Mutating a minibinder against a clostridial sigma factor domain

The target was an RNA polymerase sigma factor 70 region 4 type 2 domain-containing protein from Clostridia.

Target sequence: MKSGLNIDNEIIFFAYKFAYRLCGNRKAAEKLVEFSIEGHYKHCQDNSLLLLKGIWQEFVKYYGFIEFQEGAEVQKILLSLPVQLRCGVILKDIFKYDYEQIAQVLSITPQEVQKIVAQGRRRVVASRKMLTEETIKG

Starting binder sequence: MSKEQKKEQIGLFIRVIRIFIRVISKYGNLENAKKVAKNLIKKIKPHFKGIDYDELIKEVEKAKSYKELKKILEKLKKLLEKLL

Co-folded model of the target and the binder:
């Protein structure tokens, strides 16, 4: 007969940081975490992958309605990526998950994760080179 | 710590507190929510002076409802906003 949330504040911090990297909007990130906890984490204990999966699913539903804010260089580069490439790079390179874990979040195969992470990394590198060259010339 | 880094960290704590307040009634156990609230206050304490964190923790321990707990967390949030 036990129901309801049993999550630590560290999980809320973690979820918010992930949501912010996806959307680049602080208010939208708060709402994504709130909705995901209410809709997806209710029956989970402390499984962060299930919460991240919920955040990703909510983001995919609503990303067309989110007005992105400007942020630091890294955030601008992330926002320039198609959303699946963006999520893959965030999970792999910022959050340090392996391909199997990322596959669970994205609901795709680990082999497809490898491809999207590679594609995302190429775009990030190209974007950083262009920004660096423009800063030097400017 | 730079002025911009301090503002960013305060903003992060404020946003996490706001999320926690909004979902707090979904916890199945008030004592678990109170434990999470106390841990959150303890996490903030070493970063910013000028807030009586020990008194806030005592208030959390005395809270008998989610409504009372929310008021304490709103107080903490407003105190942090003054540091911006």
């Amino acid at each position: 007969m036990k129901s309801g949330l049993n999550i630590d504040n560290e999980i809320i911090f973690f979820a918010y940081k992930f949501a912010y990297r996806l959307c680049g909007n602080r208010k939208a990130a708060e709402k994504l975490v709130e909705f995901s906890i209410e809709g997806h984490y209710k029956h989970c204990q402390d499984n962060s992958l299930l919460l991240l999966k919920g955040i990703w699913q909510e983001f995919v539903k609503y990303y067309g309605f989110i007005e992105f804010q400007e942020g630091a260089e890294v955030q601008k580069i992330l926002l320039s990526l198609p959303v699946q490439l963006r999520c893959g790079v965030i999970l792999k390179d910022i959050f340090k998950y392996d391909y199997e874990q990322i596959a669970q979040v994205l609901s795709i195969t680990p082999q497809e994760v490898q491809k999207i992470v590679a594609q995302g990394r190429r775009r990030v590198v190209a974007s950083r080179k262009m920004l660096t060259e423009e800063t030097i010339k400017g | 710590m730079s002025k911009e880094q301090k503002k960013e960290q305060i903003g992060l704590f404020i946003r996490v507190i706001r999320i926690f307040i909004r979902v707090i009634s979904k916890y199945g156990n008030l004592e678990n929510a109170k434990k999470v609230a106390k841990n959150l206050i303890k996490k903030i304490k070493p970063h910013f002076k000028g807030i009586d964190y020990d008194e806030l923790i005592k208030e959390v321990e005395k809270a008998k409802s989610y409504k009372e707990l929310k008021k304490i967390l709103e107080k903490l949030k407003k105190l942090l906003e003054k540091l911006l």

All the structures and outcomes here were model predictions, and none was tested experimentally.

Let us begin with R15W+R18E+R22Q, in the binder's first helix. All three arginines formed salt bridges with target E30, while R15 also lay against target Y16 and R26, and R22 reached target E34. Bearing these mutations, the binder was predicted to bind far less strongly, and the model could not place it reliably. Stripping positive charge from beside two glutamates, and adding an acid, probably cost it that attraction.

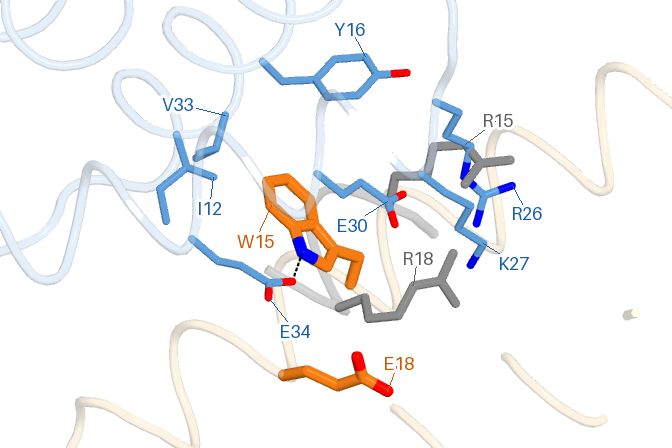
R15W and R18E near target Y16, R26 and E30, with old side chains gray, new ones orange and target residues blue, as in all close-ups. Here and below, any dashes link polar atoms that lie close in one sampled model; the text goes by what most predictions agree on, which may be fewer bonds.

Next came F13L+Y27V. Binder F13 touched the target's own F13, while Y27, in the loop after the first helix, rested on target L5 and I7 and hydrogen-bonded to the I7 backbone. The pair was expected to weaken binding. The leucine still met target F13, but the valine reached only I7, and binder K26 lost its hold on target L5. A loosened grip on the target's loop was the likely cause.

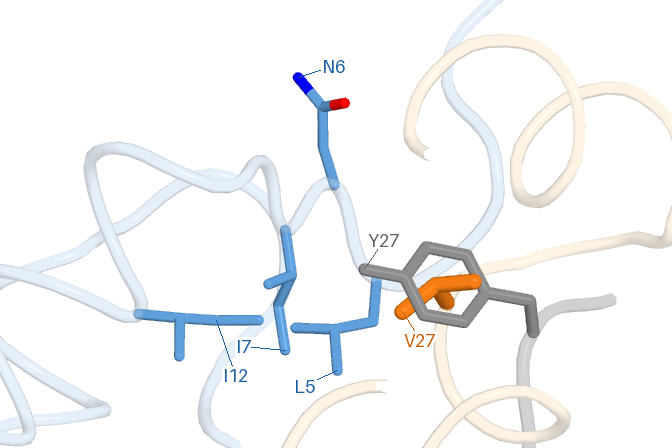
Y27V beside target L5, N6, I7 and I12.

In L12F+R15E+G28H, the binder gave up a leucine lying on target F13 and Y16, the arginine paired with target E30, and a loop glycine that grazed target residues 3 to 5. The prediction was highly unfavorable, with no dependable placement. A glutamate facing E30 may have been repelled, though the other mutations could have contributed.

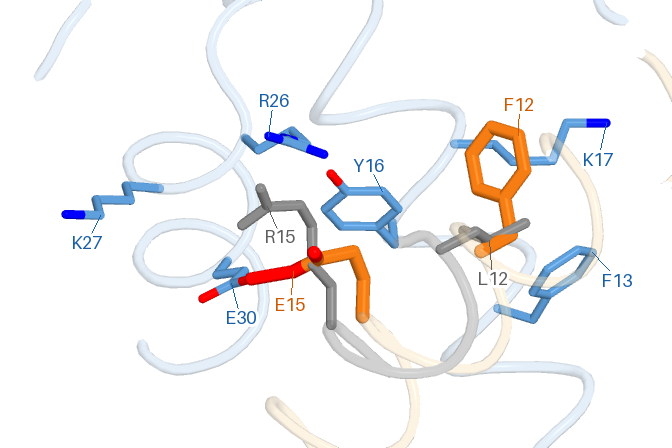
R15E and L12F near target F13, Y16, R26 and E30.

F13R+R15K+V23A changed the binder's contacts with target F13, with Y16, R26 and E30, and with E34 and I37, respectively. The modelled interface was likely far worse than the baseline's, and its geometry was uncertain. Lysine kept the charge at 15, so any harm there would have come from shape or hydrogen bonding. Losing nonpolar surface at 13 and 23 was equally plausible.

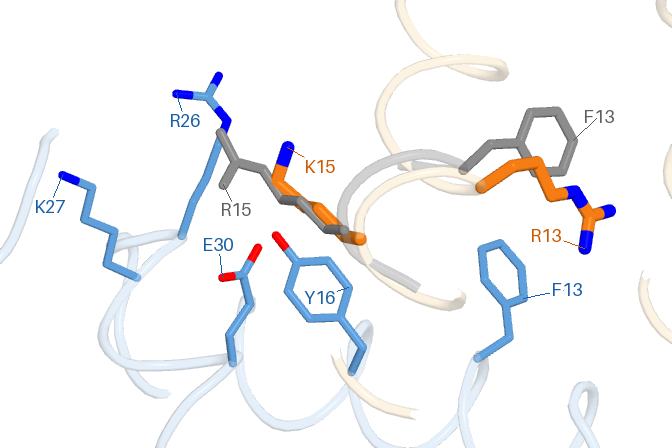
R15K and F13R near target F13, Y16, R26 and E30.

R15H+V23K again replaced the binder arginine beside target E30 and the valine against target E34 and I37. This mutant brought a large loss in predicted affinity and no trustworthy structure. A charged lysine may have sat badly against I37, but this comparison could not separate it from the histidine.

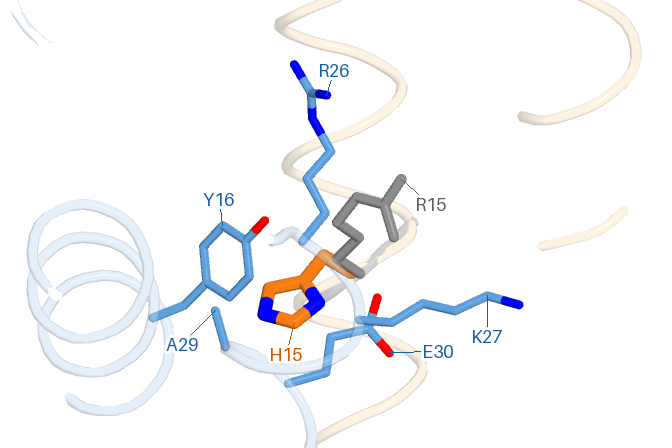
R15H, laid onto the earlier design's pose, near target Y16, R26 and E30.

V23I+K43R altered that same valine and a lysine in the binder's second helix, which touched target F13 and formed a salt bridge with target E10. There was reason to expect stronger binding, and this mutant became the baseline. I23 kept the valine's partners and also reached target L5, while R43 kept F13 but let go of E10. I would infer that the extra methyl group improved the nonpolar fit, although the mutations were not tried apart.

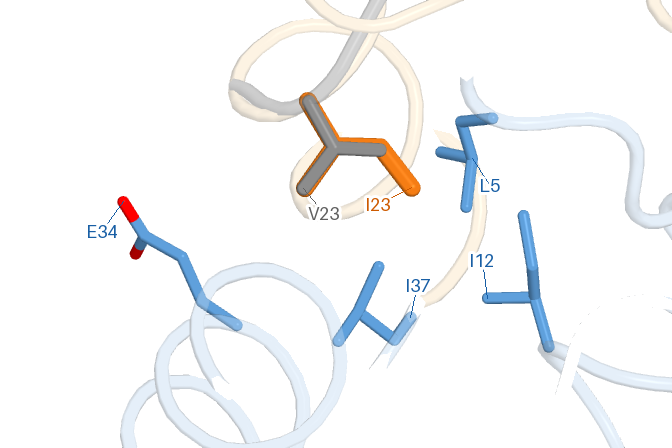
V23I among target L5, I12, E34 and I37.

On that background came R15H+K26G+G28K. Binder R15 lay against target Y16 and E30, close to the like charge of target R26. Binder K26 touched target L5 and shared a backbone hydrogen bond with it, and G28 only brushed target G4 and L5. With these mutations the binder was predicted to bind more strongly, and all three were carried forward.

H15 hydrogen-bonded to E30 without setting a full positive charge beside R26. G26 kept the backbone bond to L5, and K28 added its own while resting on G4. Charge relief and better backbone pairing may both have helped. Notice, too, that H15 was tolerated here, which cast suspicion on V23K in the earlier pair.

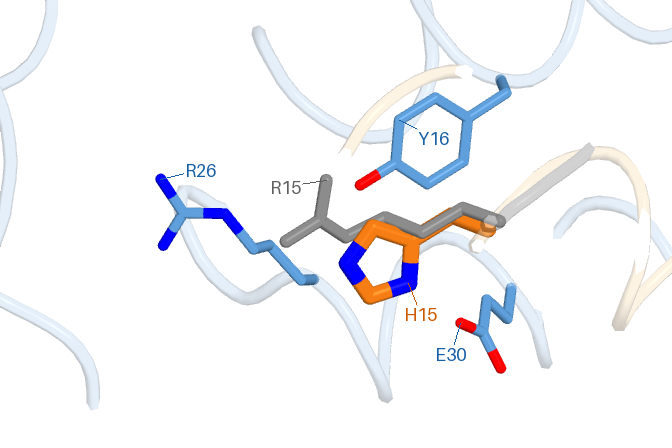
R15H beside target Y16, R26 and E30.

E8Q+R18Q+I19H involved binder salt bridges from E8 to target R26 and from R18 to target E30, along with an isoleucine nestled among target I12, Y16, E30 and V33. It was expected to weaken binding severely, and no reliable complex emerged. Neutralizing those charges while putting a polar ring in a largely nonpolar site probably removed too much.

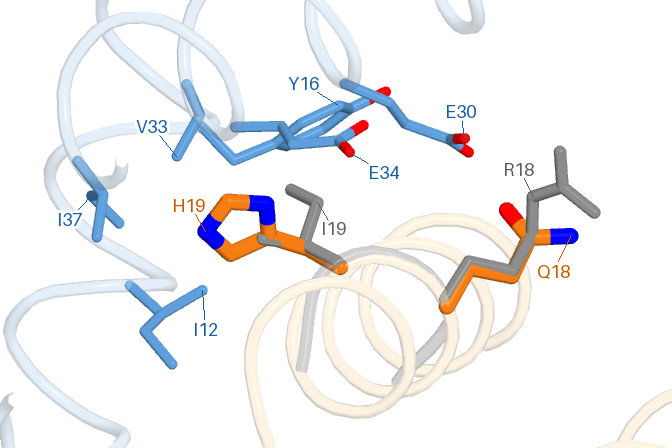
I19H and R18Q, laid onto the earlier design's pose, near target I12, Y16, E30 and V33.

Y27V+V36A+R43Q changed the binder's tyrosine on target L5 and I7, its second-helix valine on target D8 and N9, and its arginine on target F13. The computed effect was strongly unfavorable. A36 made a backbone hydrogen bond to N9, and Q43 bonded to target E10, but V27 lost L5 and the bond to I7. The new polar contacts apparently could not repay what the smaller side chains gave up.

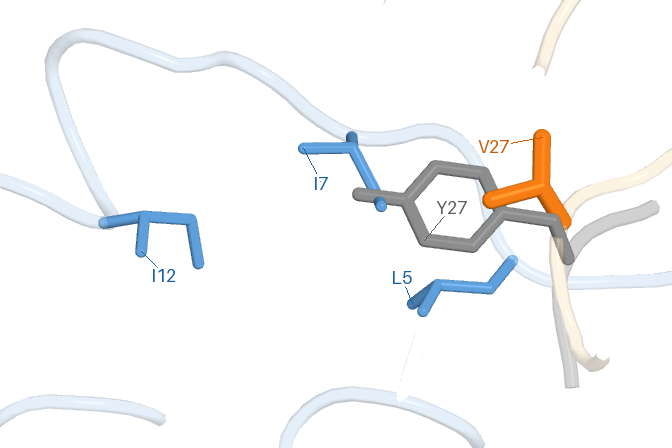
Y27V near target L5, I7 and I12.

G26K+Y27L restored the binder's lysine where glycine bonded to the backbone of target L5, and replaced the neighboring tyrosine on target L5 and I7. The predicted interface was likely much worse than the baseline's. K26 gained a salt bridge to target E38 but approached the positive target K2. L27 touched both L5 and I7, yet had no hydroxyl to bond with, and binder I23 slipped off L5. This hinted that nonpolar contact alone was not enough at 27, though the lysine may have shared the blame.

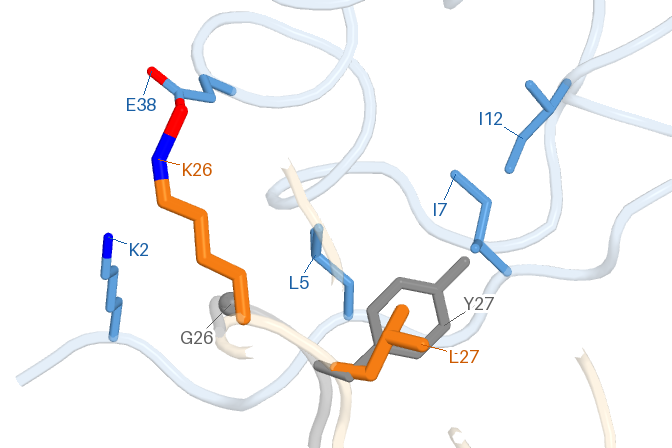
Y27L and G26K near target K2, L5, I7 and E38.

In R22L+K28H+L40F, the binder's original arginine paired with target E34 near target K31, its lysine held target G4 and L5, and its leucine touched target N9 and F13. Predicted affinity stayed about level, so the baseline stood. L22 lost the salt bridge but also the repulsion from K31, H28 kept the backbone bond, and F40 additionally reached target I12. Gains and losses may simply have cancelled.

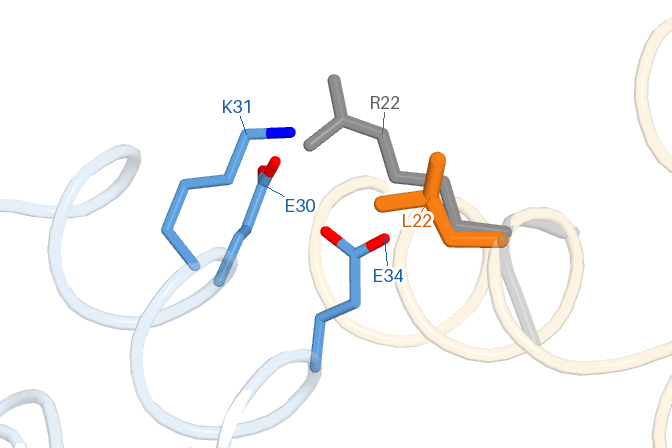
R22L near target E30, K31 and E34.

I23Y+N39S replaced the binder isoleucine against target L5, E34 and I37, and an asparagine that hardly reached target D8 and N9. There was reason to expect much weaker binding, and the model found no convincing arrangement. Since N39 did so little, I would suspect that tyrosine was too bulky for position 23.

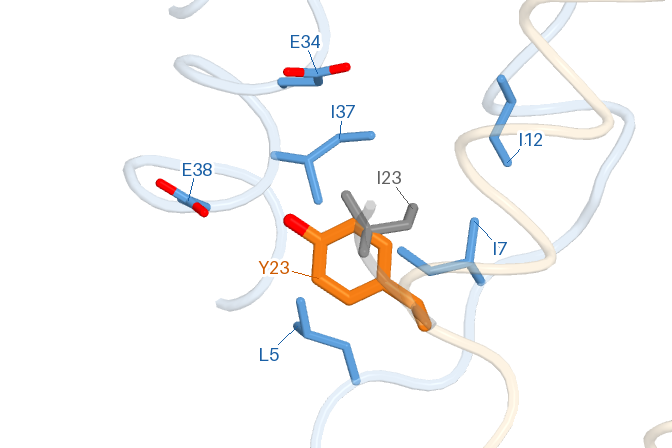
I23Y among target L5, I7, E34 and I37.

F13E+R18K+Y27S changed the binder's contact with target F13, its salt bridge to target E30, and its hold on target L5 and I7. So mutated, the binder was predicted to bind far less strongly and could not be positioned with confidence. The charge at 18 survived, making the loss of both aromatic rings the likelier explanation.

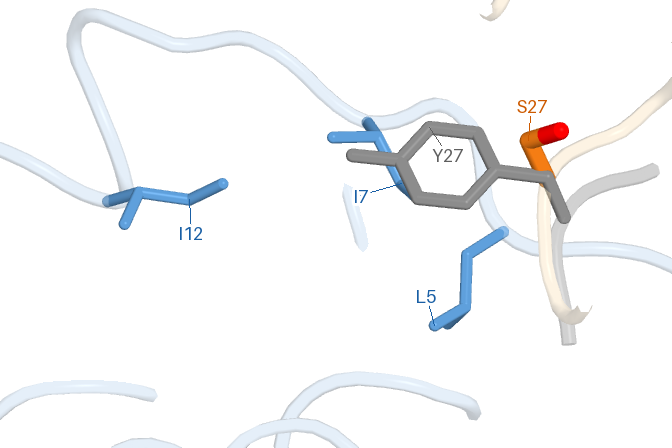
Y27S near target L5, I7 and I12.

L12V+I19F+L40F exchanged one nonpolar side chain for another at each site. Binder L12 touched target F13, Y16 and K17, I19 sat among target I12, Y16, E30 and V33, and L40 met target N9 and F13. The set was expected to weaken binding greatly, and its placement was unreliable. F40 had been tolerated in other company, so crowding at 19 or shortening at 12 seemed more likely responsible.

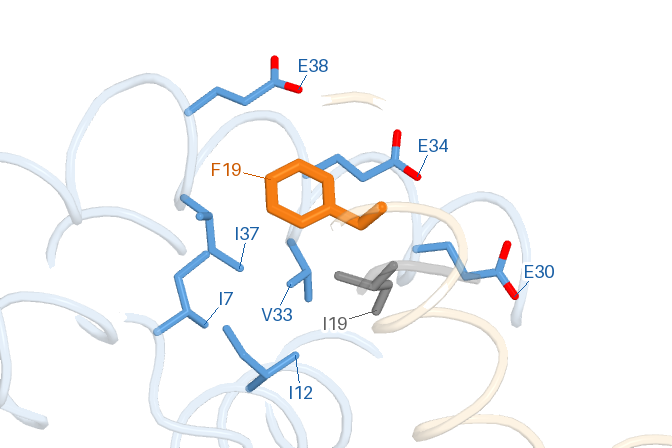
I19F among target I12, E30, V33 and I37.

L12D+F13Y+R43S replaced that same leucine beside target K17, plus the binder phenylalanine and arginine that both touched target F13. The prediction was favorable, and this became the baseline. D12 kept the leucine's neighbors and formed salt bridges with target K17 and R26, while binder E8 now paired with target K17 and R21. Y13 stayed on target F13, S43 all but left the interface, and binder F20, I23 and L40 lost some nonpolar contact. Matching acids to the target's basic patch probably outweighed those losses, although no mutation was isolated.

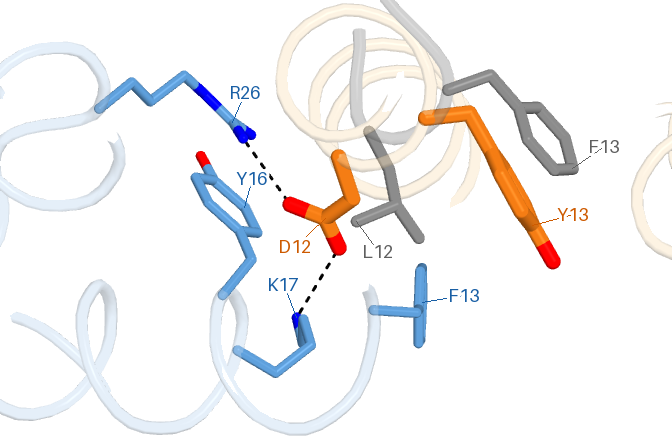
L12D and F13Y beside target F13, Y16, K17 and R26.

D12K+N32Q+V36E changed the binder aspartate paired with target K17 and R26, an asparagine grazing target N6, and the valine on target D8 and N9. The modelled interface was likely far worse than the baseline's. Q32 and E36 made hydrogen bonds to N6 and N9, but K12 touched only target F13, and the salt bridges from binder positions 8 and 12 vanished. Reversing the charge beside the basic patch was the probable cause, and an acid next to D8 may have added to it.

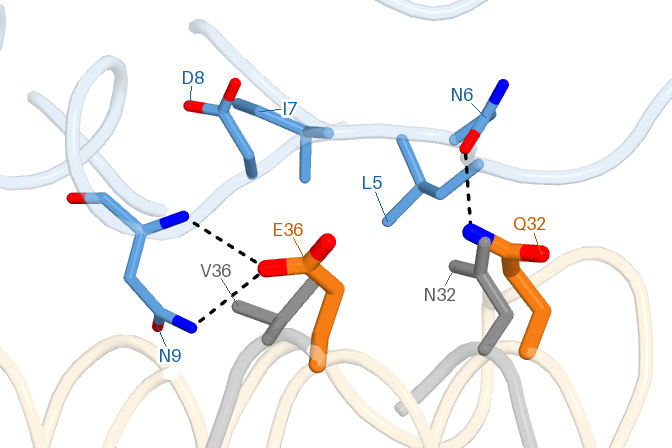
V36E and N32Q near target N6, D8 and N9.

R22H+Y27V+L40K replaced the binder arginine bridging target E30 and E34, the tyrosine on target L5 and I7, and the leucine on target N9. The result was a loss in predicted affinity. H22 and K40 still touched E34 and N9, but the salt bridges were gone, V27 reached only I7, and binder K28 lost its backbone bond to L5. Once again, a looser hold on the target's loop offered a likely explanation.

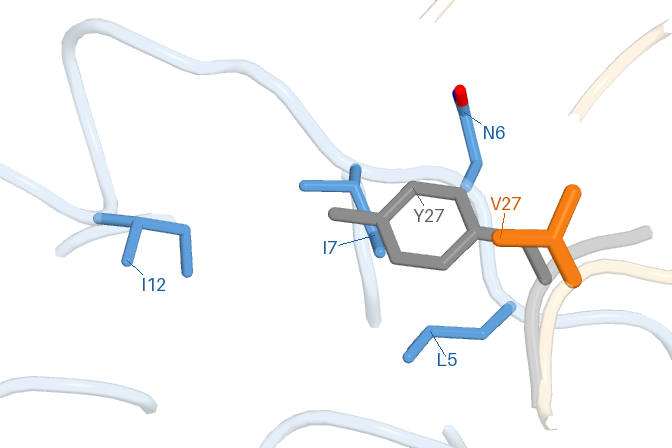
Y27V beside target L5, N6, I7 and I12.

The best design overall therefore carried L12D+F13Y+R15H+V23I+K26G+G28K+K43S relative to the start. It was predicted to bind far better than the starting binder, with a confidently modelled interface.

Final binder sequence: MSKEQKKEQIGDYIHVIRIFIRIISGYKNLENAKKVAKNLIKSIKPHFKGIDYDELIKEVEKAKSYKELKKILEKLKKLLEKLL

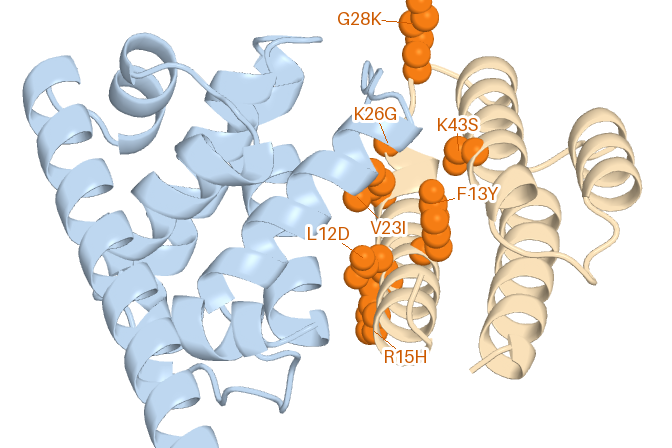
The whole final complex, with the target pale blue, the binder pale orange and side chains that differ from the start as orange spheres.

So what did this target want? Bearing in mind that mutations always came in groups, the predictions favored a first helix that matched its charges: acids at binder positions 8 and 12 for target K17, R21 and R26, a hydrogen-bonding histidine at 15, and arginines at 18 and 22 for target E30 and E34, with 22 apparently more forgiving. They favored an aromatic ring at 13 against target F13, and branched aliphatic side chains at 16, 19 and 23, spanning target F13, Y16, I12, V33 and L5.

Along the target's loop, the predictions favored backbone hydrogen bonds from binder positions 26 and 28 to L5, and above all tyrosine at 27, since every mutant lacking it fared worse. In the second helix, nonpolar residues at 36 and 40 covered target D8 and N9, while 43 could be small. They argued against a positive charge at 12, acids facing E30, aromatic or charged side chains at 23, rings at 19, and trading away the tyrosine's combination of packing and hydrogen bonding.